Student: What surface does this nanobody cover on its target, the CobW C-terminal domain of the Escherichia coli zinc chaperone YeiR?

Tutor: It covers a helix, a nearby strand and adjoining loops, where hydrophobic side chains lie among acidic ones. All structures and outcomes here are computed, so statements about binding are predictions, not measurements.

Student: Here are the sequences, each numbered sequentially rather than by an antibody scheme.

Target: CGWIFDADTVFDTIGILEWARLAPVERVKGVLRIPEGLVRINRQGDDLHIETQNVAPPDSRIELISSSEADWNALQSALLK

Starting binder: ELQLVESGGGLVQAGGSLTVSCAASGDIDIIYVMGWSRQAPGKERELVAEINRKGRATYADTVKGRFTISRDNAKNTLYLQMNSLKPEDTAMYYCAAAEQIGGRLTLHWGQGTQVTVSG

Structure prediction before any mutation:
């Protein structure tokens, strides 16, 4: 499952970090816009890596992988808050 | 190591006010952003407010206009002033901080402080 959000969507930093840590999926990978630039997320299982850069991306992109059925709409709503 | 300790929770009547505090200690120079999250029983944890190193604050739509986040850099303490409290604000309130080492961010939470709004 994957989503693209346009440049008008700016995510709260702690909100993204909490979401990425708690999402009930096996993999999270993405680049998301925050007020100070971007965060790059790479999670496999419980192994979460987050990097930041002071460069705004043209859009936000995220990809989720789950071996079991996930509620993708609920996950997206939690991300967007 | 960064440590976060919340205090100031309690029972308050609807329409009332309460301030919760978060004392930060340890390796505080690497804090990138701080905030408050909350979790009610049976619900997902949600971000309430966050504040960056320059003092720029953002708020969840559900609390905007009623809650104010602030930090006292001299005391390394984060505050959440909550006004016009509603029963829906009942939750465990967690102090959150993202620490930055190099380009990497790591999320920390405290143990939480309970806020209960009755009436």
């Amino acid at each position: 499952c994957g989503w693209i959000f346009d440049a008008d969507t700016v995510f709260d930093t702690i909100g993204i970090l909490e979401w990425a840590r708690l999402a009930p999926v096996e993999r999270v990978k993405g680049v998301l816009r925050i007020p100070e630039g971007l965060v790059r997320i790479n999670r496999q299982g419980d192994d979460l890596h987050i990097e930041t850069q002071n460069v705004a991306p043209p859009d936000s992109r995220i990809e989720l992988i789950s071996s079991s059925e996930a509620d993708w709409n609920a996950l997206q709503s939690a991300l967007l808050k | 190591e960064l440590q976060l300790v919340e205090s100031g929770g309690g029972l308050v009547q609807a329409g009332g006010s309460l301030t919760v505090s978060c004392a930060a200690s340890g390796d505080i120079d690497i804090i990138y952003v701080m905030g408050w999250s909350r979790q009610a029983p049976g619900k997902e944890r949600e971000l309430v407010a966050e504040i960056n190193r320059k003092g720029r604050a953002t708020y969840a739509d559900t609390v905007k206009g009623r809650f104010t986040i602030s930090r006292d850099n001299a005391k390394n303490t984060l505050y959440l002033q909550m006004n016009s409290l509603k029963p829906e604000d009942t939750a465990m309130y967690y102090c959150a901080a993202a620490e930055q080492i190099g380009g990497r961010l790591t999320l920390h939470w405290g143990q939480g402080t309970q806020v209960t709004v009755s009436g």

How do they meet?

Tutor: Binder Val33, Leu47, Glu50 and Ala96 surround target Ile14, while binder Leu107 and Trp109 lie farther along the helix. In CDR3, the backbones of Gly103 and Leu105 hydrogen-bond to the target strand. Each design is made from the template, the best binder so far.

Student: What does L107Y do in CDR3?

Tutor: It ranks worse. Leucine rests against target Leu17 and Glu18, its backbone bonded to Arg21. Tyrosine reaches Ile14 and hydrogen-bonds to Glu18, but the Arg21 bond goes, as does binder Trp109's bond to Glu18. The larger ring may displace its neighbours.

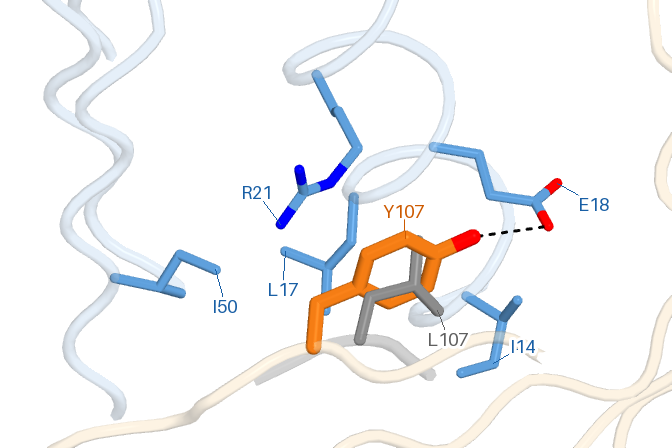
L107Y is shown with the old side chain gray, the new one orange, and target Ile14, Leu17, Glu18 and Arg21 blue. Each close-up shows one of several predicted models, with close polar atoms joined by dashes; the discussion ignores those that don't recur across predictions.

Student: And A98Y, in the same loop?

Tutor: Predicted binding is far weaker. Alanine only grazes target Leu17, and tyrosine yields no reliable model of the complex. There may be too little room for a ring, though no contacts are available to confirm that.

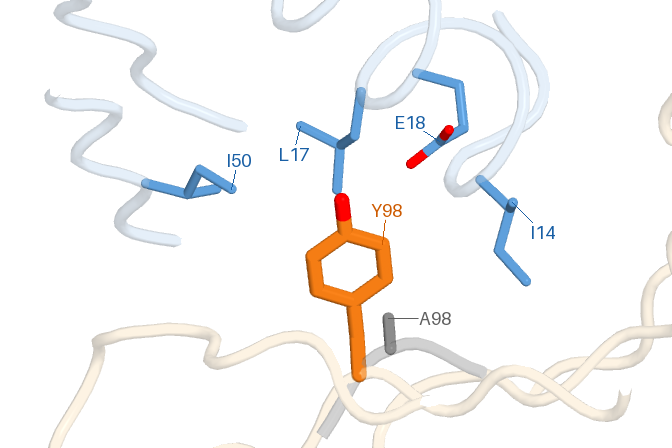
A98Y appears with target Ile14, Leu17, Glu18 and Ile50.

Student: What about A98I?

Tutor: It ranks about level, so the template stays. Isoleucine touches target Thr13, Ile14 and Leu17, but binder Tyr32 leaves Thr13 and binder Ser37 loses its hydrogen bond to Glu18. Gains and losses plausibly cancel.

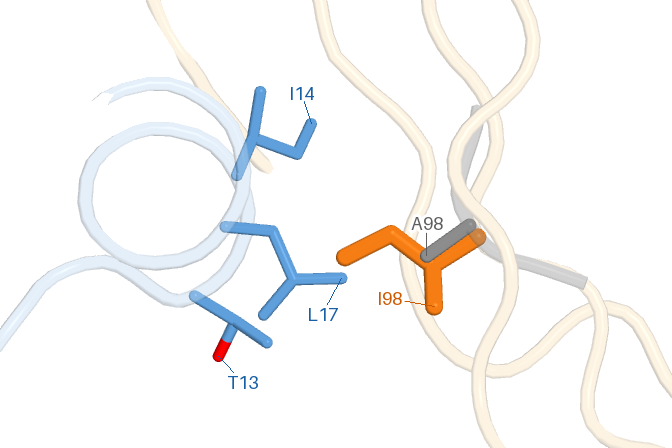
A98I is drawn beside target Thr13, Ile14 and Leu17.

Student: Suppose Y32L and V33H in CDR1 come with E50S in CDR2?

Tutor: Predicted binding is essentially unchanged, and none is kept. Leu32 lacks tyrosine's contact with target Thr13, while His33 adds hydrogen bonds to target Thr13 and Glu36. Ser50 replaces a like-charge encounter with target Asp12 with a hydrogen bond, but gives up glutamate's bonds to the helix backbone. Their separate effects are unresolved.

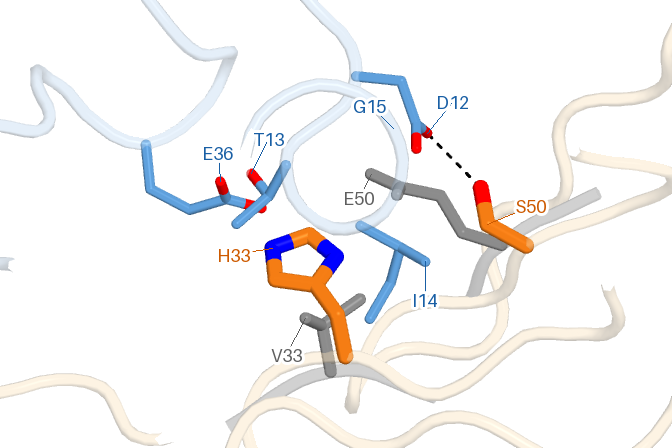
E50S and V33H are shown with target Asp12, Thr13, Ile14 and Glu36.

Student: How does V33F fare alone?

Tutor: It ranks lower. Phenylalanine keeps valine's contacts with target Thr13 and Ile14 and extends to Glu36. However, binder Tyr32 loses Thr13 and binder Ala96 loses Ile14, suggesting that the ring disturbs the surrounding fit.

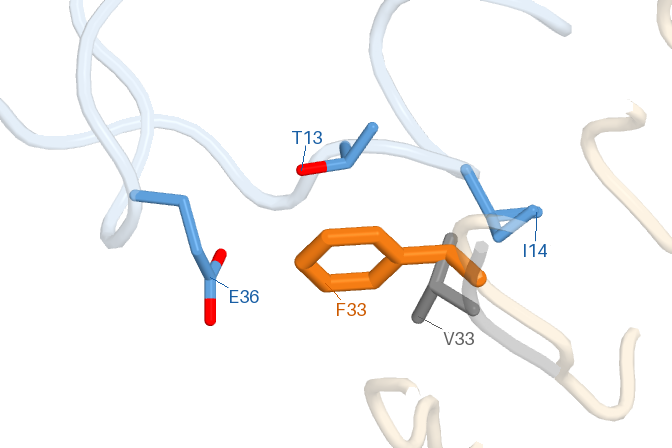
V33F appears beside target Thr13, Ile14 and Glu36.

Student: And V33T?

Tutor: This is predicted to destabilize the complex. Threonine resembles valine in shape and still meets target Thr13 and Ile14, but binder Ala96 again loses Ile14. A hydroxyl probably suits that hydrophobic neighbour less than a methyl does.

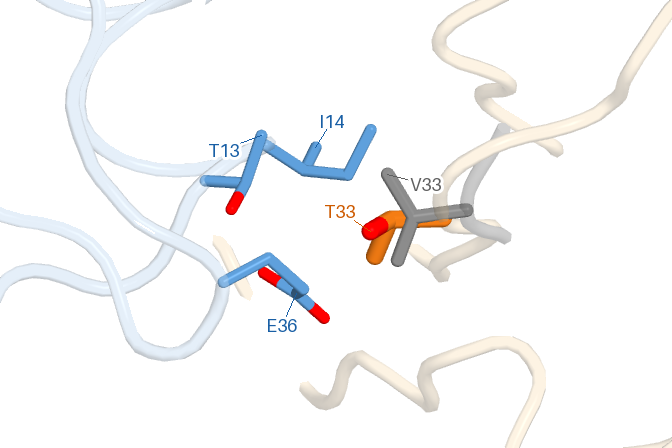
V33T is drawn with target Thr13, Ile14 and Glu36.

Student: Back in CDR3, what happens with L107Q?

Tutor: Predicted binding is weaker. Glutamine hydrogen-bonds to target Arg21 and the Leu17 backbone, yet leucine's contact with Glu18 disappears, and binder Leu105 comes away from Leu17. As with tyrosine, new polar bonds seem not to repay the loss of leucine's fit.

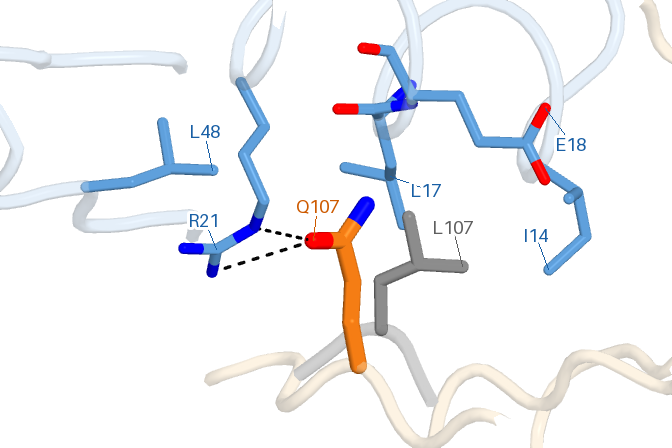
L107Q is shown among target Ile14, Leu17, Glu18 and Arg21.

Student: What does removing a hydroxyl with Y32F do?

Tutor: The ranking hardly moves, so the starting binder remains the template. Phenylalanine keeps target Thr13 and adds Ile34 and Glu36, while binder Arg104 loses its hydrogen bond to target His49. Touching more of the target need not improve a design.

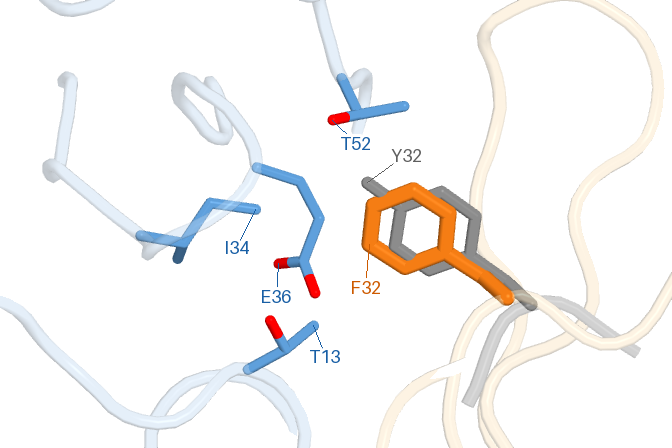
Y32F appears with target Thr13, Ile34, Glu36 and Thr52.

Student: What if Y32F is combined with A98V and Q100N in CDR3?

Tutor: That design ranks better and becomes the template. Phe32 spreads from target Thr13 to Ile34, Glu36 and Thr52. Val98 settles against target Thr13 and Leu17, while Asn100, like glutamine, only brushes Thr52. Closer nonpolar packing may outweigh the hydrogen bonds that binder Ser37 and Trp109 lose to Glu18. Y32F alone is neutral, and no single substitution can take the credit.

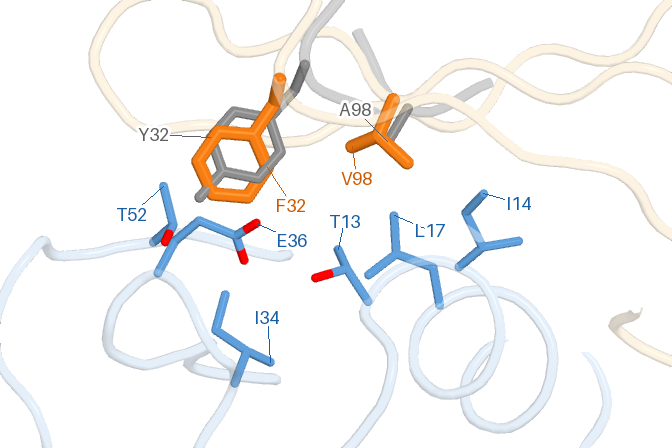
Y32F and A98V are drawn with target Thr13, Leu17, Ile34, Glu36 and Thr52.

Student: From there, how about F32S, E50I and R104Y, one in each CDR?

Tutor: It ranks far lower, and no dependable bound arrangement emerges. The substitutions remove the ring against target Thr13 and Ile34, the carboxylate bonded to the helix backbone, and the arginine bonded to target His49. Any of these losses could contribute.

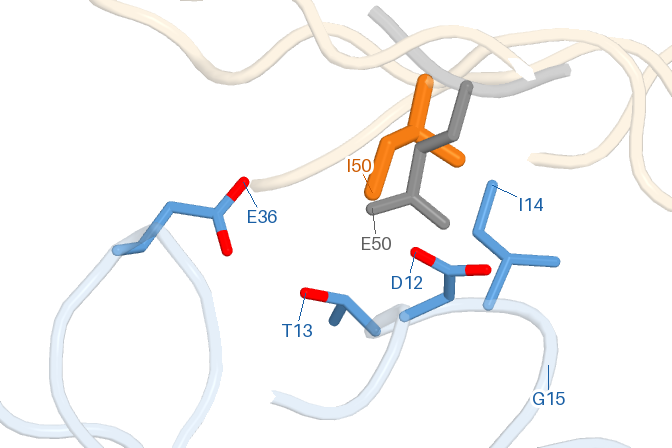
E50I is shown with target Asp12, Thr13, Ile14 and Gly15.

Student: What does T58R do in CDR2?

Tutor: It is predicted to stabilize the complex, and it joins the template. Threonine hydrogen-bonds to target Asp12. Arginine forms a salt bridge there, bonds to the backbone of target Val10 and lies against Pro35. Binder Arg56 also gains a salt bridge to target Glu36. A long, positive side chain appears well matched to these acidic loops.

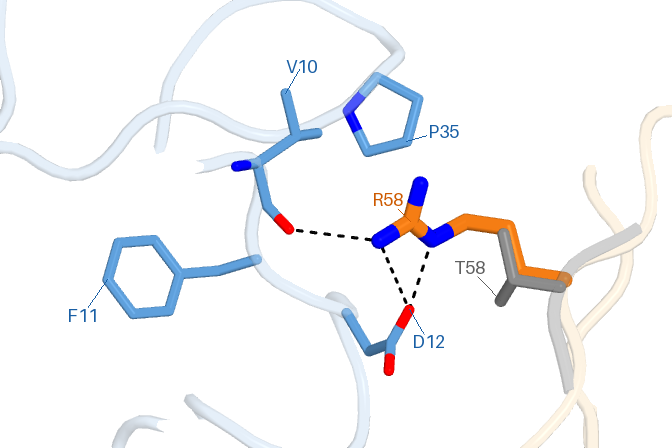
T58R appears beside target Val10, Phe11, Asp12 and Pro35.

Student: And V33I in CDR1?

Tutor: It ranks slightly higher and is carried forward. Isoleucine touches target Thr13 and Ile14 just as valine does, so the contacts don't explain the gain. Its extra carbon may fill space without phenylalanine's bulk or threonine's polarity.

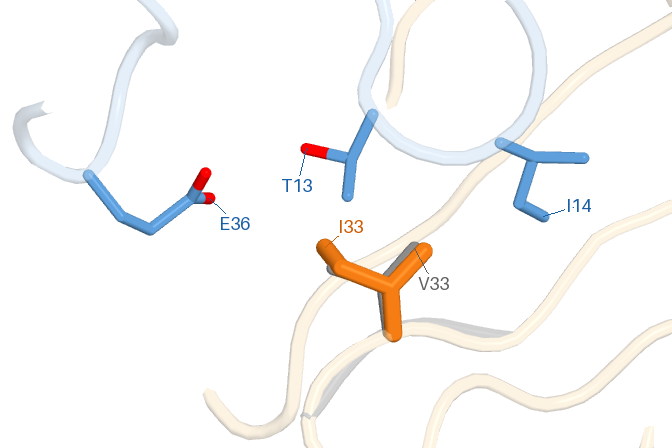
V33I is drawn beside target Thr13, Ile14 and Glu36.

Student: What about R56T in CDR2, with G103T and R104I in CDR3?

Tutor: Together they rank worse. Thr56 loses arginine's salt bridge to target Glu36 and its contact with Pro35. Thr103 preserves the backbone bond to target Thr52, while Ile104 touches target His49 and Glu51 without arginine's hydrogen bond. The missing salt bridge is a plausible cause, but it isn't isolated.

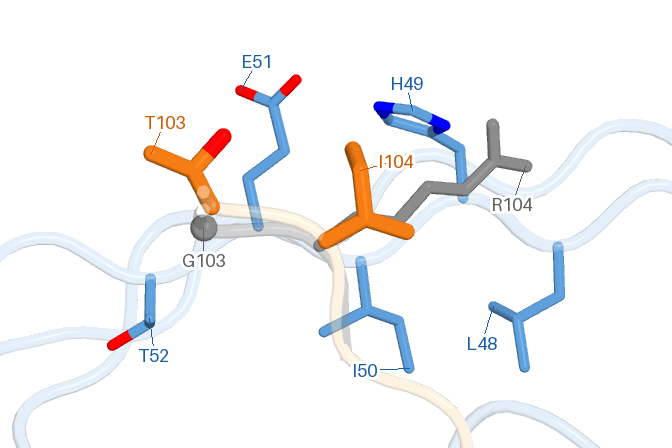
R104I and G103T are shown along target His49, Ile50, Glu51 and Thr52.

Student: How does R104V do by itself?

Tutor: Predicted binding is about the same, and the template keeps arginine. Valine still leans on target His49 but cannot hydrogen-bond to it through its side chain, which suggests that this bond contributes little.

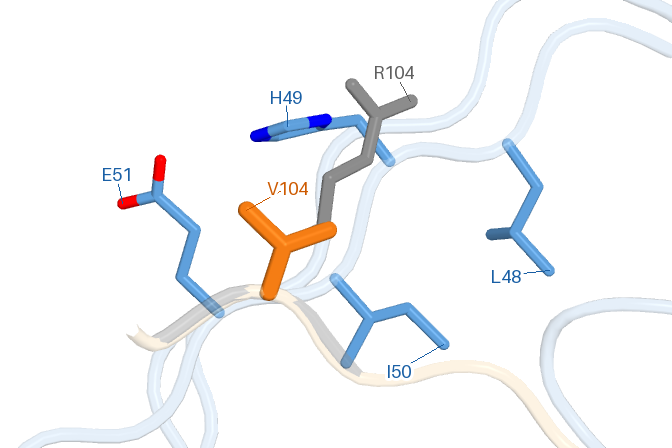
R104V appears with target Leu48, His49, Ile50 and Glu51.

Student: And I28V and F32L in CDR1, with N100K in CDR3?

Tutor: That design ranks far worse. Binder position 28 makes no lasting contact either way. Leu32 keeps target Glu36 but loses Thr13 and Ile34, while Lys100 makes fuller contact with target Thr52. Elsewhere, binder Arg56 loses its salt bridge, and binder Arg45 gains one with target Glu18 while nearing the like-charged Arg21. Losing the ring may matter, though the substitutions can't be separated.

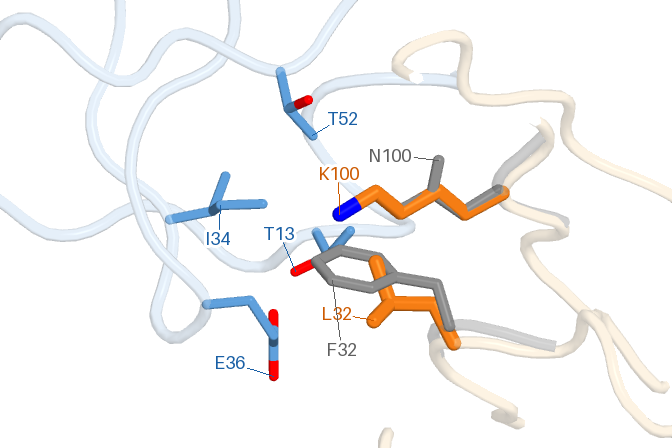
F32L and N100K are drawn with target Thr13, Ile34, Glu36 and Thr52.

Student: Which design is best overall?

Tutor: The one carrying Y32F, V33I, T58R, A98V and Q100N. It ranks far better than the start, and its interface is predicted with confidence.

Final binder: ELQLVESGGGLVQAGGSLTVSCAASGDIDIIFIMGWSRQAPGKERELVAEINRKGRARYADTVKGRFTISRDNAKNTLYLQMNSLKPEDTAMYYCAAVENIGGRLTLHWGQGTQVTVSG

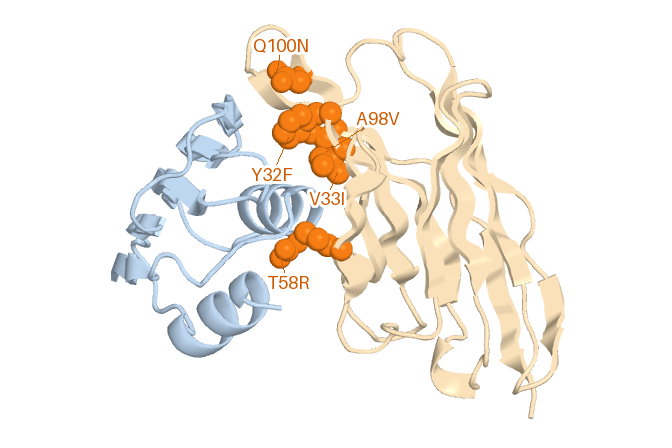
The final complex is shown with the target pale blue, the binder pale orange, and side chains that differ from the start as orange spheres.

Student: So what does this target want from a binder?

Tutor: The predictions favor moderately sized hydrophobic side chains against the target helix: binder Ile33, Leu47 and Ala96 around Ile14, and binder Val98, Leu105 and Leu107 around Leu17. They also favor keeping an aromatic ring at binder position 32 and offering positive charge to the acidic loops, with binder Arg58 facing Asp12 and Arg56 facing Glu36.

The best design retains binder Glu50's bonds to the helix backbone and the pairing of the CDR3 backbone with target Ile50 and Thr52, while binder position 104 tolerates valine. The predictions argue against tyrosine at binder positions 98 and 107, phenylalanine or threonine at 33, and trading Leu107's fit for extra hydrogen bonds.